# Side-chain replacements in a minibinder against a TonB C-terminal domain

The target was the C-terminal region of a TonB protein from Salegentibacter. Its binding site combined a helical face, where lysines surround hydrophobic residues, with nearby strand residues and loops bearing aromatic side chains and arginines.

Target sequence: MKKLMFCFFLLIGSFAFAQNDVEVKGNTVTVKEKAPIWPGCESSEDQKKCFNQQLMKHVKNNYKYPRNAEGEFIRGKVVVKMHIDENGKTVVTSVKGDQKPVIAAVENMLKKMPEMKPGTRGGKPTKISYTLPLNL

Starting design, a helical minibinder of 69 residues: SSEFEEKLERLVELKEEFEEAEREGRSAEELEEIIDEMFDVMLEIMDLIENEEQENEFQQLLYRLFNNQ

Structure prediction before any mutation:
């Protein structure tokens, strides 16, 4: 039985929810899951908050707005599907949106994601999936 | 009154400033400065959140500012 952890980011959303342990009601056994840890968040009292802040800083520092021929920003909405794999690497499975230059800019930003400490299930490294709606 | 509420108000002001600057055709560099400040203010708000009510208020504001203007 796989649990999906979601981190919504429309510059709103479910930041507080995606990184909490997901408890399966009605199950007979609760399996300990740990979310991936962003570099520098290892000693944070609230690693989910730290992760979300670091992700926001990453977008701020690494997203470059594409521009049209007139020099105006090409803005748009995308939905990113990705996971942090068993080695702590970010694997982007899709970036969907209606503005191709925005999709490319998001993909370039995601290529710069740092290596994380991988998430675990029952003490074993495991893939943790994310869906990130971005409104840029 | 509180610093949390002050930062929420600042975020609204910055979004309005961005929209006005965009409508006026200001330079991309000027627009980027406003965006950078909006990110900084959002990070400050996240640091100031102490309870679920504040979290919900922030989330509701973000939704209003960035999804259904």
């Amino acid at each position: 039985m796989k649990k999906l952890m979601f981190c919504f980011f429309l510059l709103i959303g479910s930041f507080a929810f995606a990184q909490n342990d997901v408890e399966v009601k009605g199950n007979t056994v609760t399996v300990k899951e740990k979310a991936p840890i962003w570099p520098g968040c290892e000693s944070s009292e609230d690693q989910k908050k730290c992760f979300n802040q670091q992700l926001m800083k990453h977008v701020k520092n690494n997203y470059k707005y594409p521009r049209n021929a007139e020099g105006e920003f090409i803005r748009g909405k995308v939905v990113v599907k990705m996971h942090i794999d068993e080695n702590g690497k970010t694997v982007v499975t899709s970036v969907k949106g209606d503005q191709k230059p925005v999709i490319a800019a998001v993909e370039n930003m995601l290529k710069k994601m740092p290596e994380m400490k991988p998430g675990t299930r029952g003490g074993k490294p495991t893939k943790i999936s994310y869906t990130l709606p971005l409104n840029l | 009154s509180s610093e949390f509420e002050e930062k929420l108000e600042r975020l609204v002001e910055l979004k309005e400033e961005f929209e006005e600057a965009e409508r006026e055709g200001r330079s991309a560099e000027e627009l980027e400065e406003i965006i950078d400040e909006m990110f900084d203010v959002m990070l400050e708000i996240m640091d100031l959140i102490e309870n679920e009510e504040q979290e919900n208020e922030f989330q509701q504001l973000l939704y209003r500012l960035f999804n259904n203007q």

All structures and effects on binding described here were computed, not measured in a laboratory.

The starting design lay against the target mainly through helix 2, while helix 1 reached target R75 and helix 3 reached target N135. Each candidate introduced replacements into the binder that was then the running best.

## 1. F18->Y and D40->L

Binder F18, in helix 1, rested against target R75, and D40, in helix 2, formed a salt bridge with target K60. The candidate ranked far worse than the starting design and could not be placed reliably on the target. Losing the charge pair may have contributed, although the replacements were not tested separately.

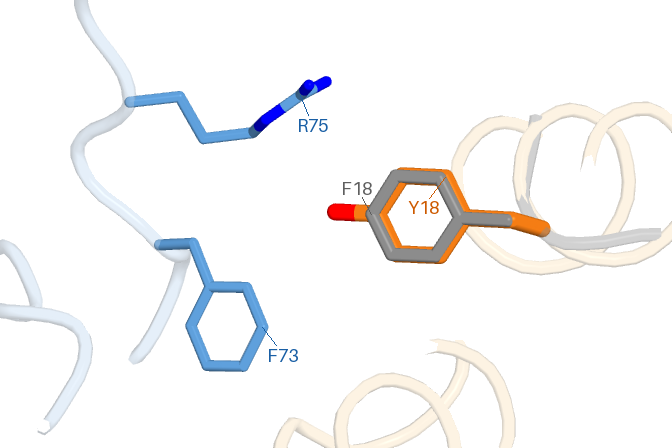
F18->Y near target F73 and R75, with the candidate laid onto the earlier pose (old side chain gray, new one orange, target residues blue). Each close-up shows one of several predicted models, with close polar atoms joined by dashes; the text counts only contacts that most of the models share.

## 2. F18->E

The phenylalanine lying against target R75 became glutamate. This was predicted to be beneficial, and the candidate became the running best. E18 formed a salt bridge with R75, while the pose shifted and binder E32 lost its bridge to target R67. A carboxylate probably complemented the positively charged arginine better than an aromatic ring did.

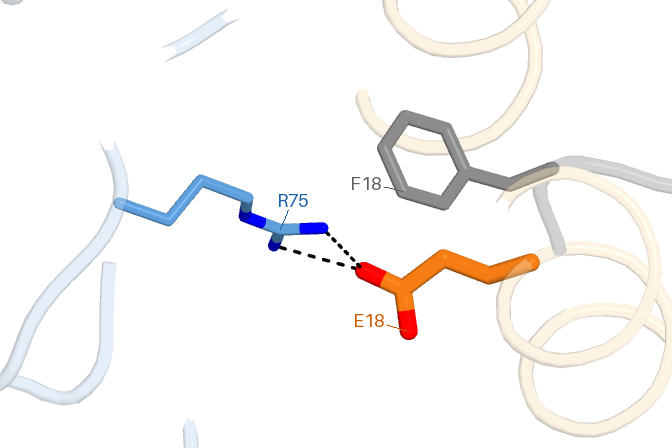
F18->E beside target R75.

## 3. E22->D and A28->E

Binder E22, in helix 1, paired with target R75, and A28, in helix 2, touched target F73. The candidate underperformed severely in silico. D22 kept no stable contact, E28 lay against target E72 and F73, and binder L31 left F73 as the pose shifted. Aspartate may have been too short to reach R75, and E28 may have been repelled by E72.

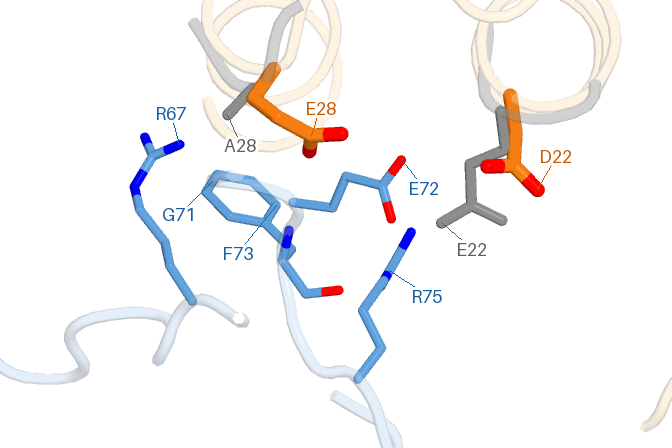
A28->E and E22->D among target R67, E72, F73 and R75.

## 4. I49->R and Q59->M

Binder loop residue I49 grazed target K49, while Q59, in helix 3, leaned on target F9. Together the replacements were computed to be highly unfavorable. The binder moved, with M59 still on F9 and R49 close to K49, suggesting repulsion between the positive charges.

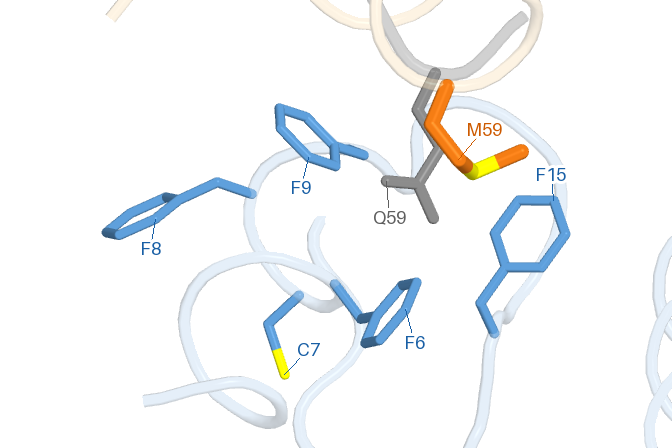
Q59->M near target F8, F9 and F15.

## 5. M42->I and N67->F

In helix 2, binder M42 contacted target M56; in helix 3, N67 had no consistent partner. This candidate outperformed the running best in silico and took its place. I42 stayed on M56, although binder M46 lost that contact in the shifted pose, and F67 settled against target P133, L134 and N135. The added aromatic packing was a plausible source of the gain, but its effect was not isolated.

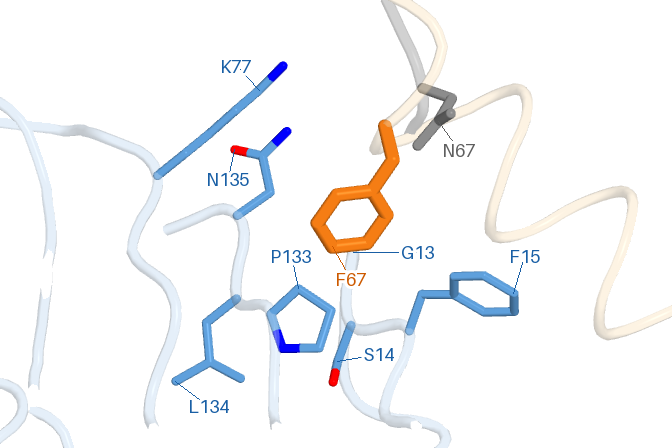
N67->F alongside target P133, L134 and N135.

## 6. D40->Q and F66->Y

Binder D40 formed a salt bridge with target K60, and F66, in helix 3, made a backbone hydrogen bond to target N135. These replacements were expected to hurt substantially. Y66 kept the bond and reached target L11 and I12, but Q40 had no lasting contact. The pose also shifted, breaking the backbone hydrogen bond between binder M46 and target K49. As in candidate 1, removing the charge opposite K60 was a likely cost.

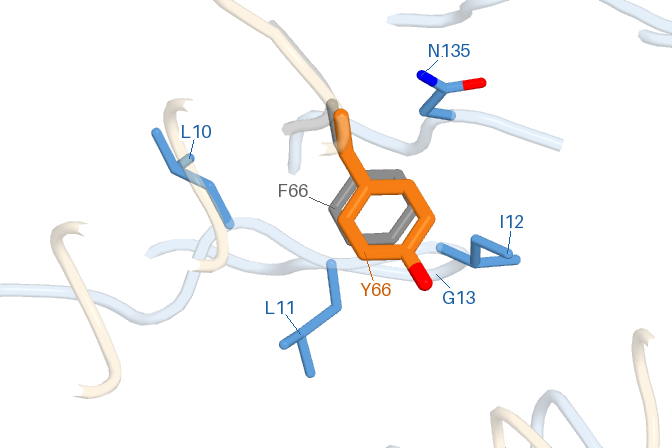
F66->Y with target L11, I12 and N135.

## 7. E18->F

Binder E18, salt-bridged to target R75, reverted to phenylalanine. The design ranked far worse. In the shifted pose, F18 only brushed target K2, supporting the inference that position 18 contributed through its charge pairing with R75.

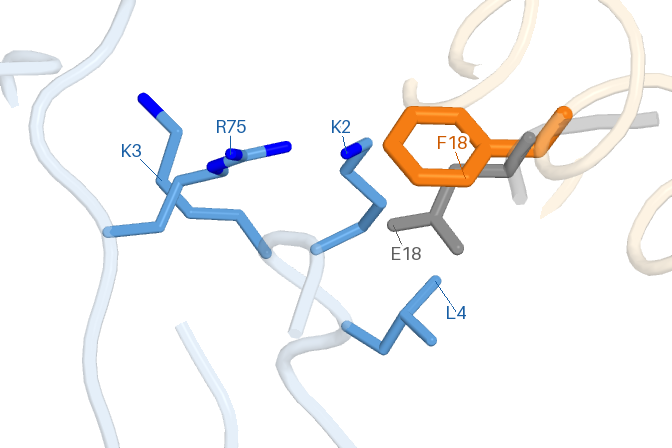
E18->F near target K2 and R75.

## 8. E22->M and M46->W

Binder E22 lay against target R75 in a salt bridge. M46, in helix 2, contacted target N52 and Q53 and made a backbone hydrogen bond to target K49. The combination was predicted to be strongly deleterious, and no dependable pose emerged. Either the lost charge or tryptophan's bulk against the target helix could have been responsible.

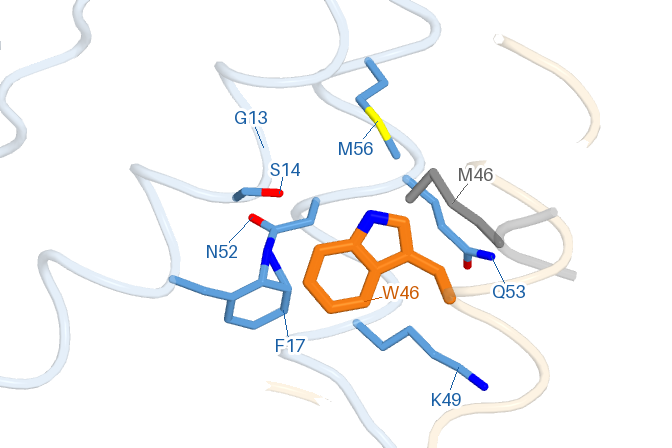
M46->W amid target K49, N52, Q53 and M56.

## 9. E32->L and F66->W

Binder E32, in helix 2, touched target F73, and F66 had its backbone hydrogen bond to target N135. Computed to be favorable, both replacements were carried into the running best. L32 packed against target Y65 and F73, while W66 retained the bond and added packing on target I12 and N135. Better nonpolar contact at one or both positions apparently outweighed the loss of a salt bridge between binder E29 and target R67.

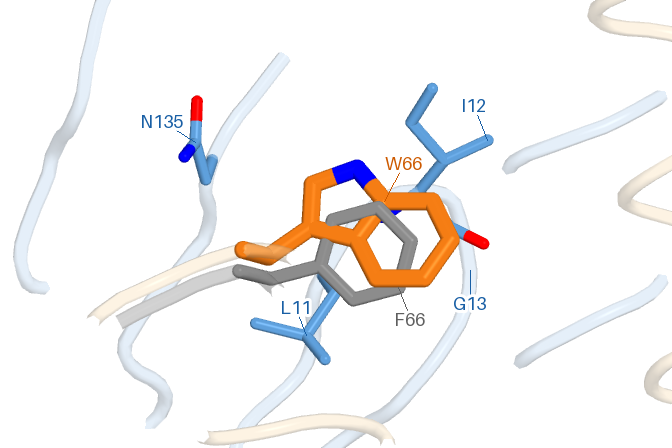
F66->W beside target I12 and N135.

## 10. E22->Y and Q59->A

Binder E22 paired with target R75, and Q59 now rested on target F8. The candidate underperformed in silico. With the pose shifted, Y22 lay against R75 and hydrogen-bonded to the backbone of target F73, whereas A59 made no persistent contact. Tyrosine's interactions seemingly did not make up for the lost salt bridge and F8 packing.

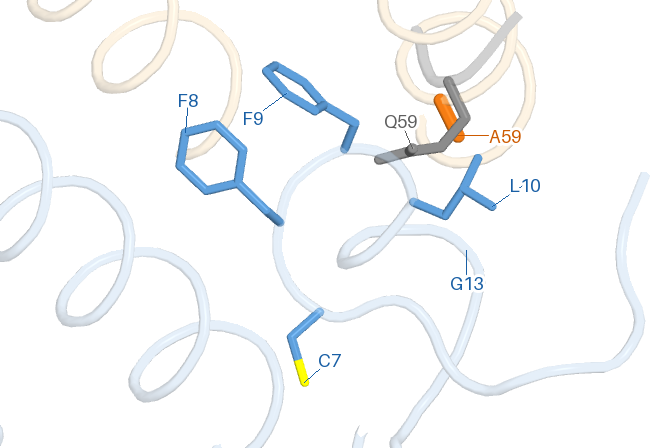
Q59->A near target F8 and F9.

## 11. E18->F

Phenylalanine again replaced the E18 that paired with target R75, this time in a binder carrying L32 and W66. The reversion was expected to hurt greatly. F18 scarcely reached R75, and as the pose moved, binder F67 lost target P133 while binder I49 gained a backbone hydrogen bond to target K49. The missing salt bridge remained the simplest explanation.

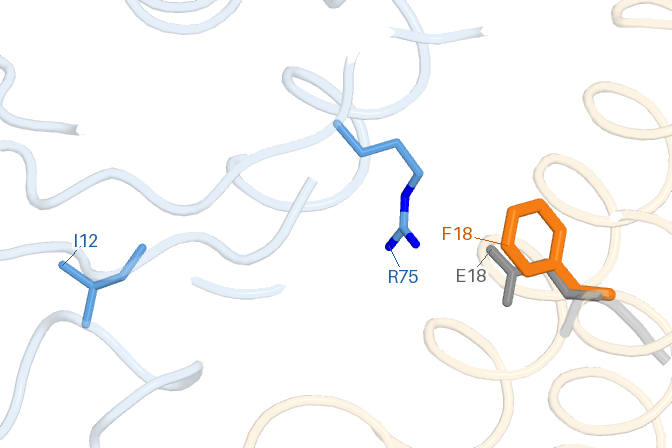
E18->F with target I12 and R75.

## 12. D47->L and E55->F

Binder D47, in helix 2, hydrogen-bonded to target Q53, and E55, in helix 3, lightly touched target K48. The result ranked far worse than the running best. L47 made a backbone hydrogen bond to target K49, F55 met target F15, and binder E29 regained its bridge to target R67. These gains did not explain the decline, which may have reflected losing the Q53 bond or acidic groups near the lysines.

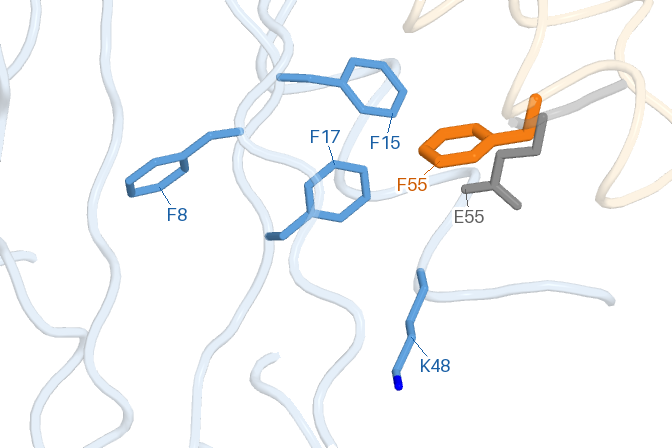
E55->F near target F15 and K48.

## 13. M38->F and I42->R

Within helix 2, binder M38 had no regular target contact, while I42 sat on target M56. The pair was computed to be very unfavorable, and the binder's placement became uncertain. Arginine probably suited this hydrophobic contact less well than methionine or isoleucine, though F38 might also have disturbed the binder's own packing.

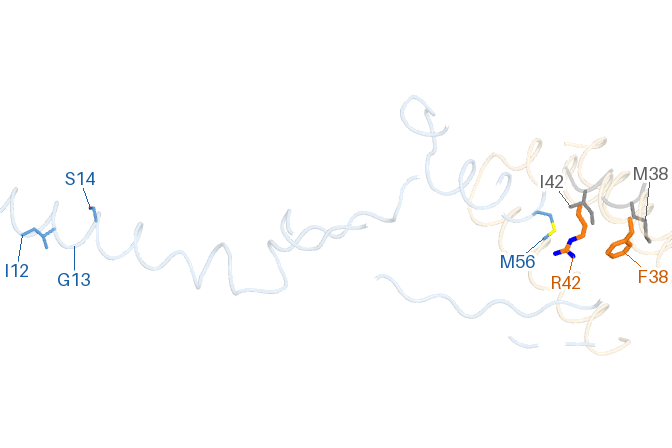
I42->R and M38->F around target I12 and M56.

## 14. L43->F and Q59->L

Binder L43, in helix 2, nestled among target Q53, M56 and K57, and Q59 touched target F8. This candidate underperformed by a wide margin in silico. It adopted a different pose, with F43 on target N52 and L59 on target K81. The larger ring may not have fitted where leucine had.

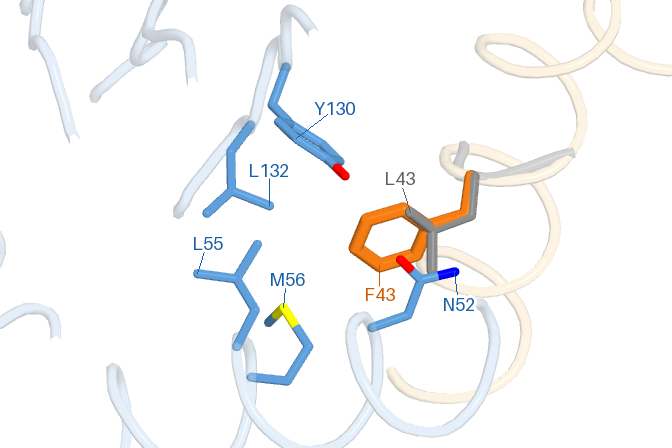
L43->F near target N52, L55 and M56, with the old binder laid onto the new pose.

## 15. A28->V and L62->N

Binder A28 contacted target F73, and L62, in helix 3, had only marginal contact with target L11. The replacements were predicted to be severely deleterious. No trustworthy pose was available to show why; crowding by valine and destabilization of helix 3 by asparagine were both possible.

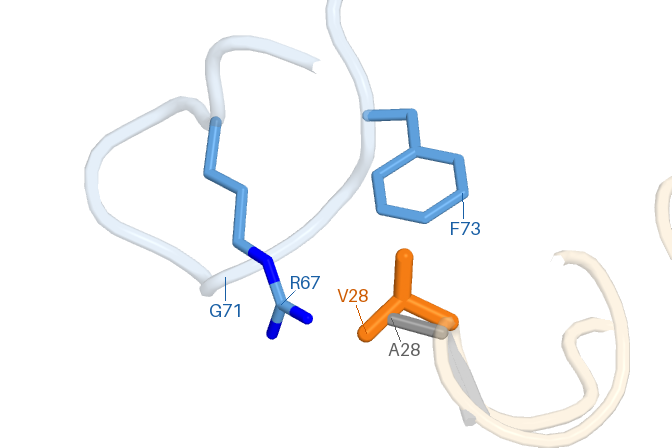
A28->V near target R67, G71 and F73, with the candidate laid onto the earlier pose.

## 16. D47->E

Binder D47, hydrogen-bonded to target Q53, was lengthened to glutamate. The replacement was predicted to be neutral and was not retained. E47 preserved that bond and added a backbone hydrogen bond to target K49, suggesting that either acid suited the position.

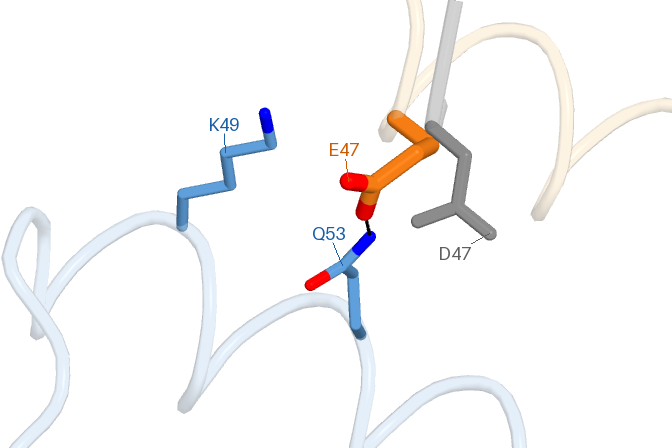
D47->E beside target K49 and Q53.

## The final design and the target's preferences

Candidate 9 was the best overall. Carrying F18->E, E32->L, M42->I, F66->W and N67->F, it ranked far better than the starting design.

Final sequence: SSEFEEKLERLVELKEEEEEAEREGRSAEELLEIIDEMFDVILEIMDLIENEEQENEFQQLLYRLWFNQ

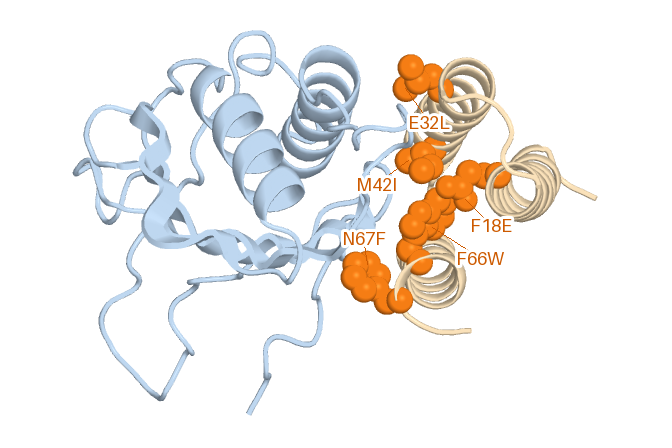
The final complex, with the target pale blue, the binder pale orange and side chains that differ from the start as orange spheres.

The predictions favored a hydrophobic face on helix 2. Binder A28, L31, L32 and I35 covered target Y65 and F73, while binder F39, I42 and L43 surrounded target M56, with binder M46 on target N52 and Q53. In helix 3, the aromatic W66 and F67 extended the interface to target I12 and P133 through N135, although each arrived with another replacement.

They also favored acidic side chains around that face: glutamates at binder positions 18 and 22 for target R75, aspartate at 40 for target K60, and either acid at 47 for target Q53. The evidence was clearest at position 18, which was changed alone in both directions.

The features to avoid, inferred mostly from paired replacements, were removing those acids, shortening E22, adding positive charge opposite target K49 or M56, and enlarging binder positions 28, 43 or 46.